Mutating a nanobody against a Clostridium toxin C-terminal domain protein

The target is a toxin C-terminal domain-containing protein from Clostridium, and the sequence used here may be just one domain of it.

Target sequence: MKKKLKNKFEKPVRHPIPKIPPEGYLKINQRSRCGQAIYFNKKTKIYITPDVDQHNGGYWKVAYSPDALNSKSTRLGTYNKDLSKRIGD

The binder is a 113-residue nanobody, whose CDR1, CDR2 and CDR3 loops are the usual means of recognition.

Starting nanobody: EVQLVESGGGVVQPGGSLRLSCVASRITVELNIMAWYRQTPGNQRDWLATIRHDDRTKYADSVKGRFTVSRDNAKNTVYLQMNSLRPEDTALYYCRDILRGYWGQGTLVTVSS

The predicted pose of the binder on its target:
Amino acid sequence: MKKKLKNKFEKPVRHPIPKIPPEGYLKINQRSRCGQAIYFNKKTKIYITPDVDQHNGGYWKVAYSPDALNSKSTRLGTYNKDLSKRIGD
Amino acid sequence: EVQLVESGGGVVQPGGSLRLSCVASRITVELNIMAWYRQTPGNQRDWLATIRHDDRTKYADSVKGRFTVSRDNAKNTVYLQMNSLRPEDTALYYCRDILRGYWGQGTLVTVSS
Repeated sequence: MKKKLKNKFEKPVRHPIPKIPPEGYLKINQRSRCGQAIYFNKKTKIYITPDVDQHNGGYWKVAYSPDALNSKSTRLGTYNKDLSKRIGD
Repeated sequence: EVQLVESGGGVVQPGGSLRLSCVASRITVELNIMAWYRQTPGNQRDWLATIRHDDRTKYADSVKGRFTVSRDNAKNTVYLQMNSLRPEDTALYYCRDILRGYWGQGTLVTVSS
């Protein structure tokens, strides 16, 4: 009996590191600890940076300050491409 | 498309209270960052309060201790409880999806003696 069971779990889809921020976000002259660009929305006072880990398929780390982006304990979370849905920490 | 509909505004005397509601569609308030703002004529919209997915809140100094933001996830609704209202609280009040910047239509609060 040689039928191999197919792995039923699909791996999370990885996406390229985002280079274009959502509307309203502009690049600032500071980078995350991982060296990624940081973007800021002047109207909402929200900072975002690409989520290089992508463990849960997230696109953006989100926080109230640039430093807070660097730790999951201080950031608001990780979000999808258009910031409409929180994916995780 | 995302819609945010505020209600609960009205005319109230100084020292009074009002509770504003923001009913959301096409977004889930539990999964998002929601906020309240207000605007007086000729001025930009001022941030008042924010509520996170984990119910942690932040307030502008001008309303701290008087206003409370909360939500009801089952009704997909965010609230602003406003106590000890003052004439300077007269404004159009908006809720907002913070990360994407969507606004509701606003609800008018008038505080007058």

The site on the target combines strand residues, including Ile46, Val62, Leu76 and Tyr79, with loop residues, including Tyr25, Lys43, Thr44, Tyr64 and the stretch from Asp82 to Arg86. Numbering runs sequentially along each chain and follows no antibody scheme.

All structures here, and all judgements of whether binding rises, falls or holds, are computed rather than measured. Each mutant is made from the best design so far, the incumbent, and compared with it. The first incumbent is the starting nanobody, which cannot be placed reliably on the target.

Q: How do Asn32Gly in CDR1 and Thr50Ile in CDR2 together affect the bound state?

A: It is predicted to be destabilised. Both mutations remove a polar side chain, but neither design docks convincingly, so no contact explains the loss. The pair is dropped.

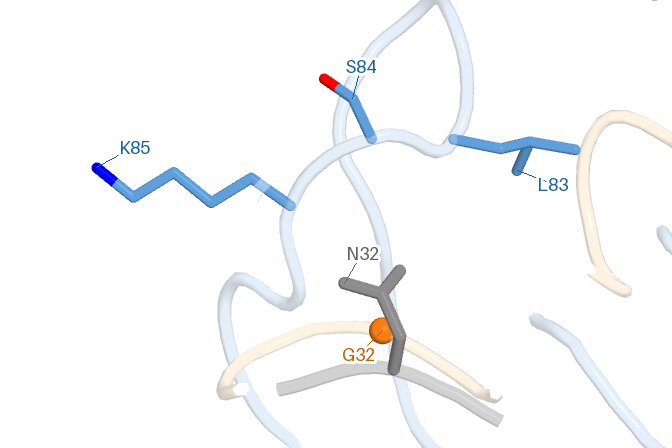
Asn32Gly near target Leu83, Ser84 and Lys85, with the old side chain gray, the new one orange and target residues blue, as in all the close-ups. Only one of the repeated predictions is pictured each time, with dashes for its possible hydrogen bonds; the discussion ignores those that don't recur across predictions.

Q: Is Arg96Gln, in CDR3, predicted to be the better binder?

A: No, it is predicted to be comparable. Removing this positive charge leaves the placement just as uncertain, and Arg96 stays.

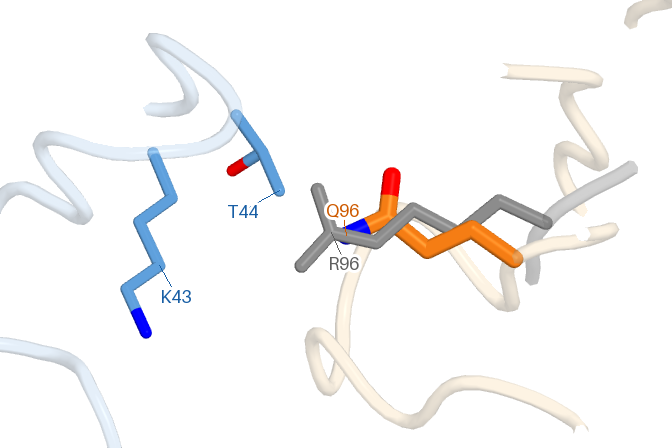
Arg96Gln near target Lys43 and Thr44.

Q: Is Arg100His, in CDR3, likely to hurt the interaction with the target?

A: Yes, it likely does. Histidine is shorter than arginine and mostly uncharged, though without a trustworthy pose we cannot tell which difference matters. Arg100 stays.

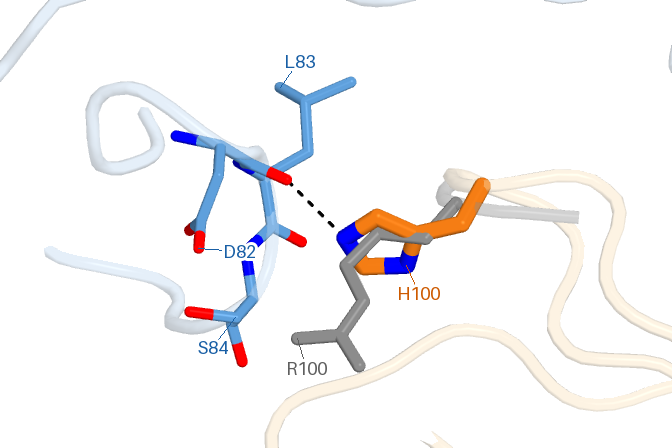
Arg100His near target Asp82, Leu83 and Ser84.

Q: How would you characterise the impact of His53Ile, in CDR2, on the bound state?

A: The modelled bound state is destabilised. A ring that can form hydrogen bonds gives way to a hydrocarbon, but there are no dependable contacts to compare. His53 stays.

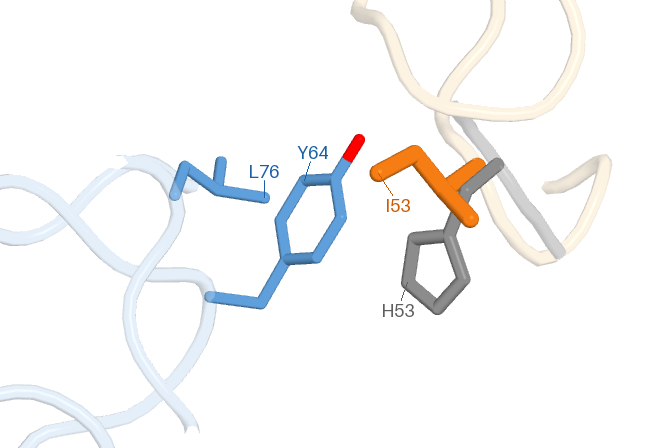
His53Ile with target Tyr64 and Leu76, the old binder laid onto the new pose.

Q: Is the mutant with Thr50Met in CDR2 and Leu99Ile in CDR3 predicted to bind better?

A: No, it is predicted to bind worse. One side chain lengthens and the other moves its branch nearer the backbone. The pose remains unresolved, neither mutation can be singled out, and both are dropped.

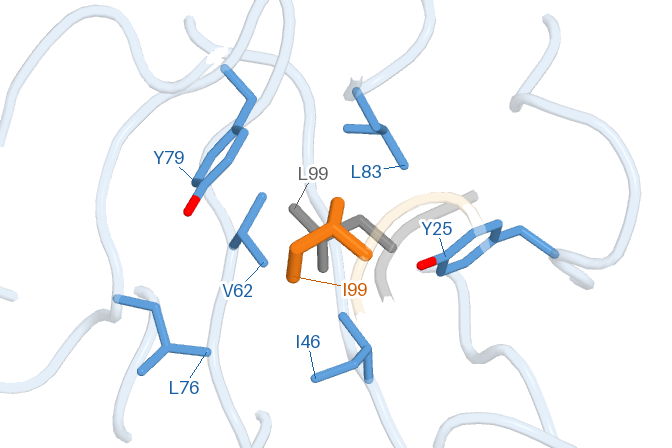
Leu99Ile among target Tyr25, Ile46, Val62, Leu76, Tyr79 and Leu83.

Q: Is Asn32Ser, in CDR1, likely to hurt the interaction?

A: No, the interaction probably stays the same. Serine is small and polar, like asparagine, and the nanobody still finds no definite position. Asn32 stays.

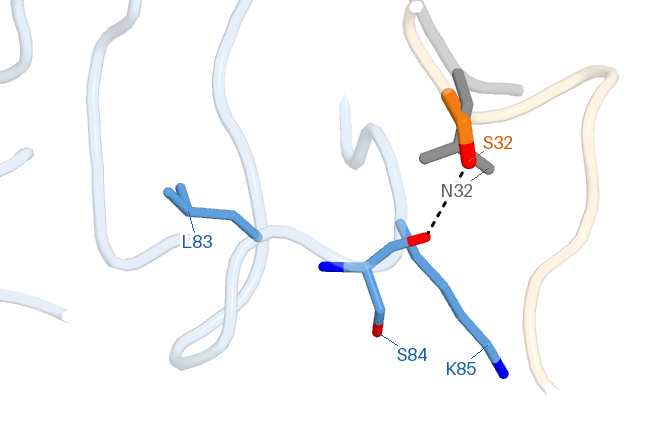
Asn32Ser near target Leu83, Ser84 and Lys85.

Q: What does Ile33Ser, in CDR1, do to the bound state?

A: It is predicted to destabilise it. Losing hydrophobic bulk may be the reason, although there is no reliable interface to check this against. Ile33 stays.

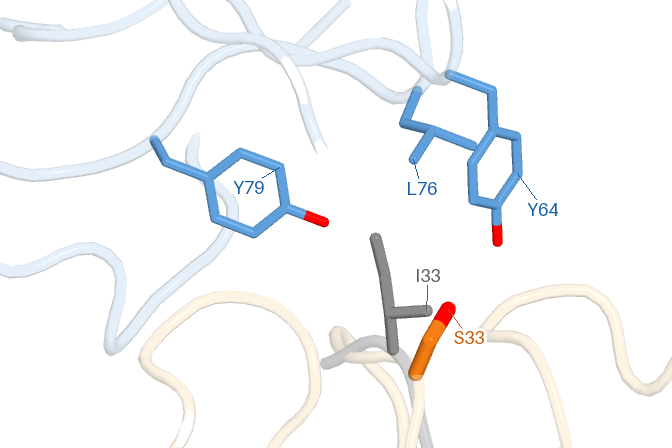
Ile33Ser near target Tyr64, Leu76 and Tyr79.

Q: Is Arg52Glu, in CDR2, predicted to be the better binder?

A: Yes, it is predicted to be far better, and it becomes the incumbent. A well-defined complex now appears, with Glu52 hydrogen-bonding to target Tyr64 and resting against Leu76. A carboxylate is a good acceptor for a tyrosine hydroxyl. The target is also rich in lysine and arginine, so the old positive charge may have been repelled at this spot.

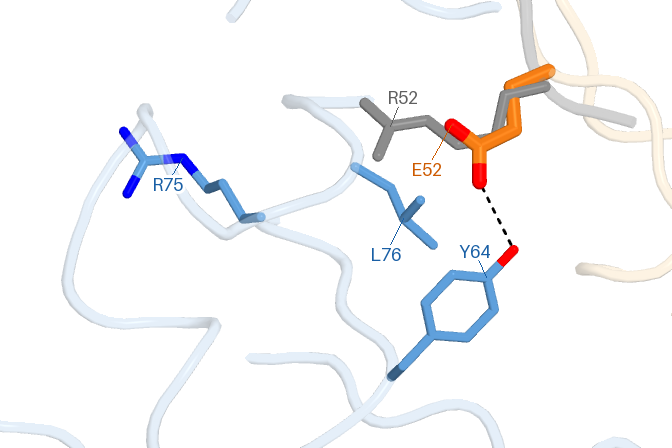
Arg52Glu near target Tyr64, Arg75 and Leu76.

Q: Is Arg100Pro, in CDR3, likely to hurt the interaction?

A: Yes, it likely hurts a great deal. In the incumbent, Arg100 forms a salt bridge with target Asp82 and lies along Leu83 and Ser84. With proline, the defined pose disappears. Proline lacks arginine's reach and charge, and it may also distort the loop. Arg100 stays.

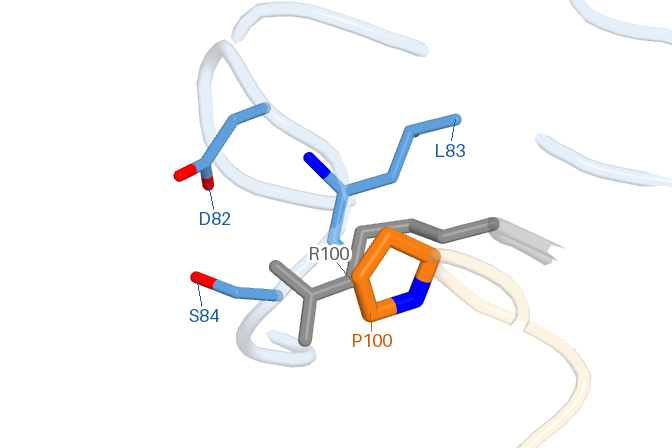
Arg100Pro near target Asp82, Leu83 and Ser84.

Q: How would you characterise the impact of Gly101Arg, in CDR3?

A: The computed bound state is strongly destabilised. Gly101 only grazes target Thr44, yet the mutant can no longer be placed reliably. Perhaps a long, charged side chain does not fit, or the loop needs glycine's backbone freedom. Gly101 stays.

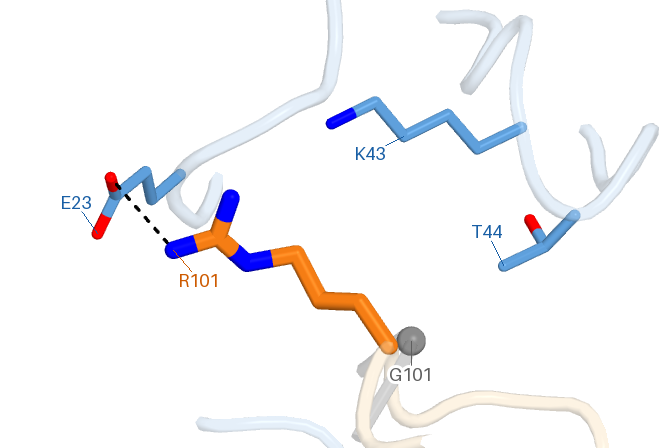
Gly101Arg near target Glu23, Lys43 and Thr44.

Q: Is Asp54Arg, in CDR2, predicted to bind better?

A: Yes, it is predicted to bind better, and Arg54 is carried forward. Neither side chain keeps a lasting contact with the target, so the contacts do not explain the gain. It does caution against assuming that a positively charged target favors negative charge everywhere on the binder.

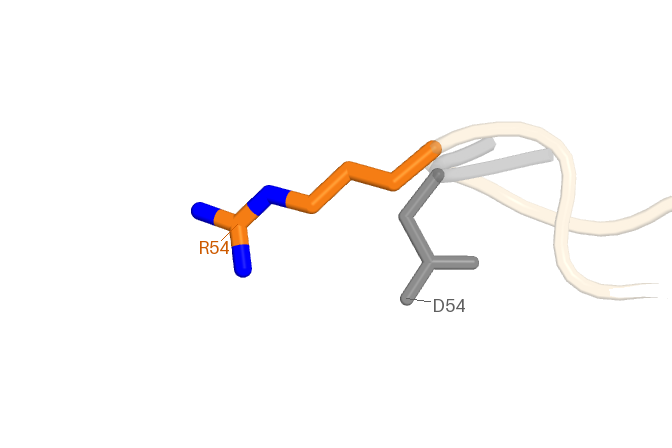
Asp54Arg, with no target residue close enough to be drawn.

Q: Are Leu31Ile and Asn32Asp, both in CDR1, likely to hurt the interaction?

A: Yes, they likely hurt it badly. In the incumbent, Leu31 leans on target Lys85 and makes a backbone-to-backbone hydrogen bond with Arg86, while Asn32 hydrogen-bonds to the backbone of target Ser84. In the mutant the pose shifts: Ile31 loses its hold, and Asp32 instead touches and hydrogen-bonds to target Tyr79.

Elsewhere, binder Arg54 comes close to the like-charged target Arg86, and binder Leu99 loses its backbone hydrogen bond to target Tyr25. The new bond apparently cannot repay these costs. Blame cannot be divided between the mutations, and both are dropped.

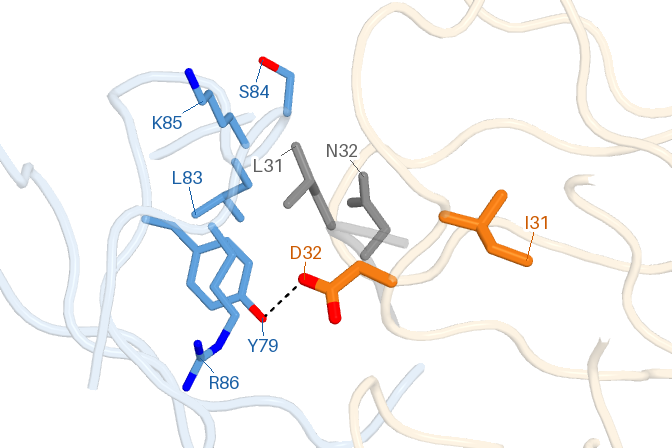
Leu31Ile and Asn32Asp near target Tyr79 and Leu83 through Arg86.

Q: How do Ile33Val in CDR1 and Ile98Gln in CDR3 together affect the bound state?

A: It is predicted to be stabilised, and this mutant becomes the incumbent. Val33 meets target Leu76 just as isoleucine did. Gln98 keeps its predecessor's contact with target Ile46 and adds a hydrogen bond to the backbone of Thr44. Glutamine's hydrocarbon stem and polar tip suit such a mixed surface, which is a plausible reason for the gain, but the two mutations are not separated here.

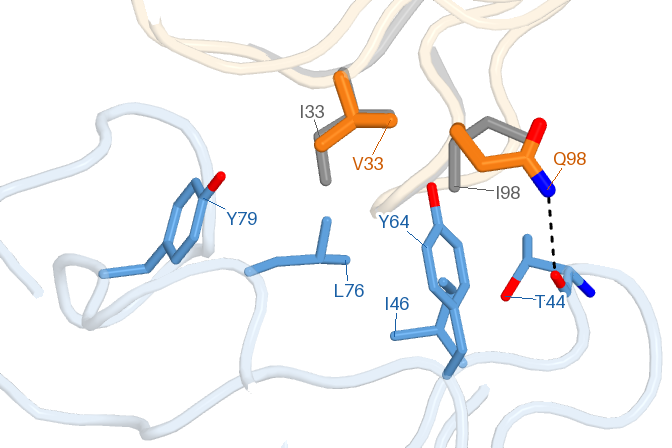
Ile33Val and Ile98Gln near target Thr44, Ile46, Tyr64, Leu76 and Tyr79.

Q: Is the mutant with Val33Ile in CDR1 and Thr50Met in CDR2 predicted to be the better binder?

A: No, it is predicted to be comparable. Either residue at position 33 sits against target Leu76. Met50 settles against target Tyr64, which Thr50 only brushes, but more contact need not mean tighter predicted binding. Both mutations may be neutral, or their effects may cancel. The incumbent stands.

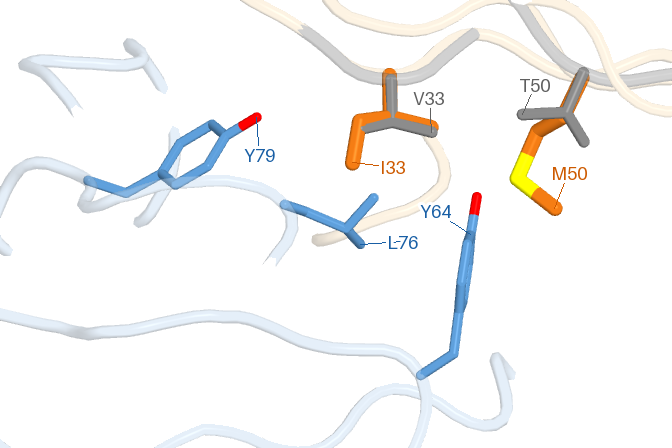
Val33Ile and Thr50Met near target Tyr64, Leu76 and Tyr79.

Q: Are Asn32Arg in CDR1 and Leu99Met in CDR3 likely to hurt the interaction?

A: Yes, they likely hurt it severely. The defined pose is lost, and with it Asn32's bond to the backbone of target Ser84. So is Leu99's seat among target Ile46, Val62, Tyr79 and Leu83, along with its backbone bond to Tyr25. Arginine may be too large, or unbranched methionine may fill that hydrophobic patch poorly. Either could be responsible, and neither is kept.

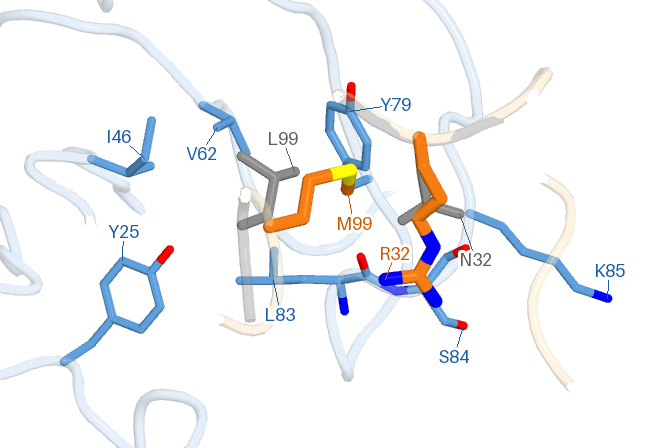
Asn32Arg and Leu99Met with target Tyr25, Ile46, Val62, Tyr79, Leu83, Ser84 and Lys85, the mutant laid onto the earlier design's pose.

Q: How would you characterise the impact of Arg100Gly, in CDR3?

A: The modelled bound state is greatly destabilised. In this incumbent, Arg100 lies against target Leu83 and Ser84 without the earlier salt bridge, and glycine holds on to neither. The damage spreads: binder Glu52 no longer nestles against target Tyr64, Gln98 loses its bond to the backbone of target Thr44, and Leu99 loses its bond to target Tyr25. Together with the histidine and proline results, this suggests that arginine's long side chain helps brace the loop. Arg100 stays.

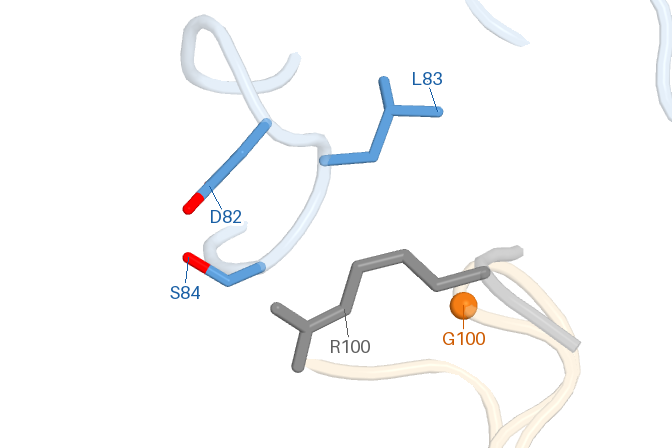
Arg100Gly near target Asp82, Leu83 and Ser84.

Q: Is the CDR3 double mutant Gln98Asp and Arg100Gly predicted to bind better?

A: No, it is predicted to bind worse. The nanobody takes a different pose, in which neither new residue stays in touch with the target. Position 98 gives up target Thr44 and Ile46, and position 100 gives up Leu83 and Ser84. The drop is smaller than with Arg100Gly alone, but the changed pose makes the role of aspartate hard to read. The incumbent stands.

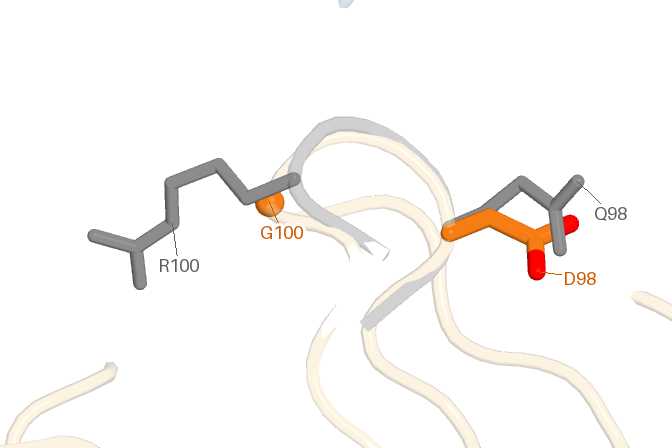
Gln98Asp and Arg100Gly, the old binder laid onto the new pose, with no target residue close enough to be drawn.

Q: Is Gln98Phe, in CDR3, likely to hurt the interaction?

A: Yes, it likely does considerable harm. Phenylalanine still meets target Ile46 and now reaches Tyr64, but its ring cannot make glutamine's hydrogen bond to the Thr44 backbone. Binder Glu52 also stops pressing against target Tyr64, and binder Leu99 parts from target Leu83, so the bulky ring seems to unseat its neighbours. Gln98 stays.

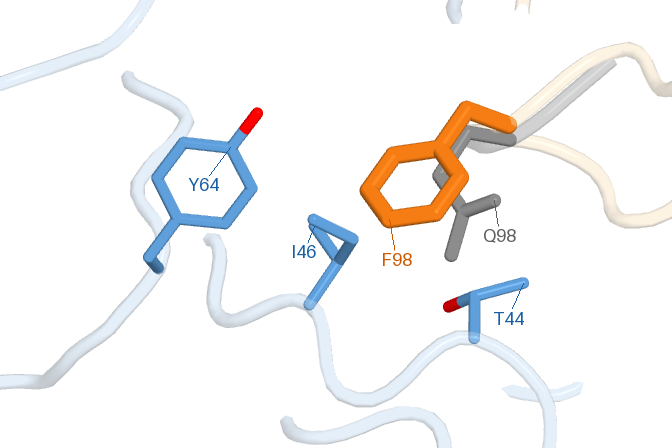
Gln98Phe near target Thr44, Ile46 and Tyr64.

Q: What does Leu31Ser, in CDR1, do to the bound state?

A: It is predicted to destabilise it. Leucine's contact with target Lys85 and its backbone bond with Arg86 give way to glancing contacts with Tyr79, Ser84, Lys85 and Arg86. Lysine has a long hydrocarbon stem, and leucine may lie along it in a way that holds the two backbones together. Serine is probably too small for this, and the earlier isoleucine may have been the wrong shape. Leu31 stays.

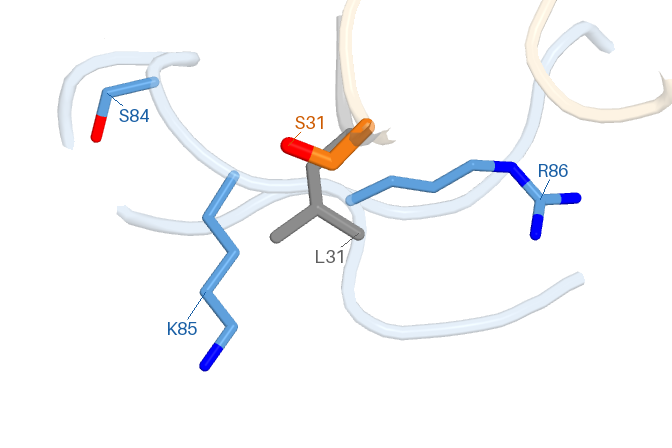
Leu31Ser near target Ser84, Lys85 and Arg86.

The best design overall carries Ile33Val, Arg52Glu, Asp54Arg and Ile98Gln. It is predicted to bind far better than the starting nanobody, with a confidently modelled interface.

Final nanobody: EVQLVESGGGVVQPGGSLRLSCVASRITVELNVMAWYRQTPGNQRDWLATIEHRDRTKYADSVKGRFTVSRDNAKNTVYLQMNSLRPEDTALYYCRDQLRGYWGQGTLVTVSS

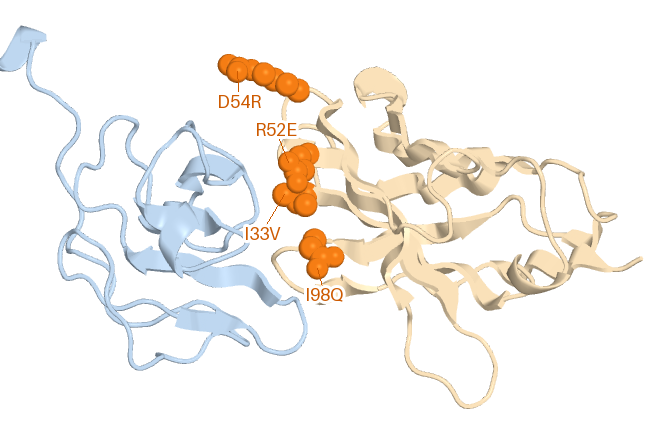
The whole final complex, with the target pale blue, the binder pale orange and the side chains that differ from the start as orange spheres.

For this target, the predictions favor glutamate at binder position 52, the single change that brings a defined pose, engaging target Tyr64 and Leu76. Beside it, His53 touches and hydrogen-bonds to target Arg86. Arginine is preferred to aspartate at 54, for reasons the contacts leave open.

In CDR3, they favor leucine at 99 for the target's hydrophobic patch of Ile46, Val62, Tyr79 and Leu83, although its replacements are only tried in pairs. Around it belong a slender, polar glutamine at 98 for target Ile46 and the Thr44 backbone, a long arginine at 100 for Leu83 and Ser84, and glycine at 101. Binder Arg96 bonds to the backbone of target Lys43, but its importance in this pose is untested.

In CDR1, they favor leucine at 31 against target Lys85, a small, neutral, polar residue at 32 for the Ser84 backbone, and valine or isoleucine at 33 against Leu76.

The predictions argue against arginine at binder positions 52 and 101, phenylalanine at 98, isoleucine at 53, serine at 31 or 33, and shorter side chains at 100. Charged residues at 32 are also suspect, though tried only alongside other mutations. More generally, they disfavor gaining a new contact at the expense of the backbone hydrogen bonds that appear to hold these loops in place.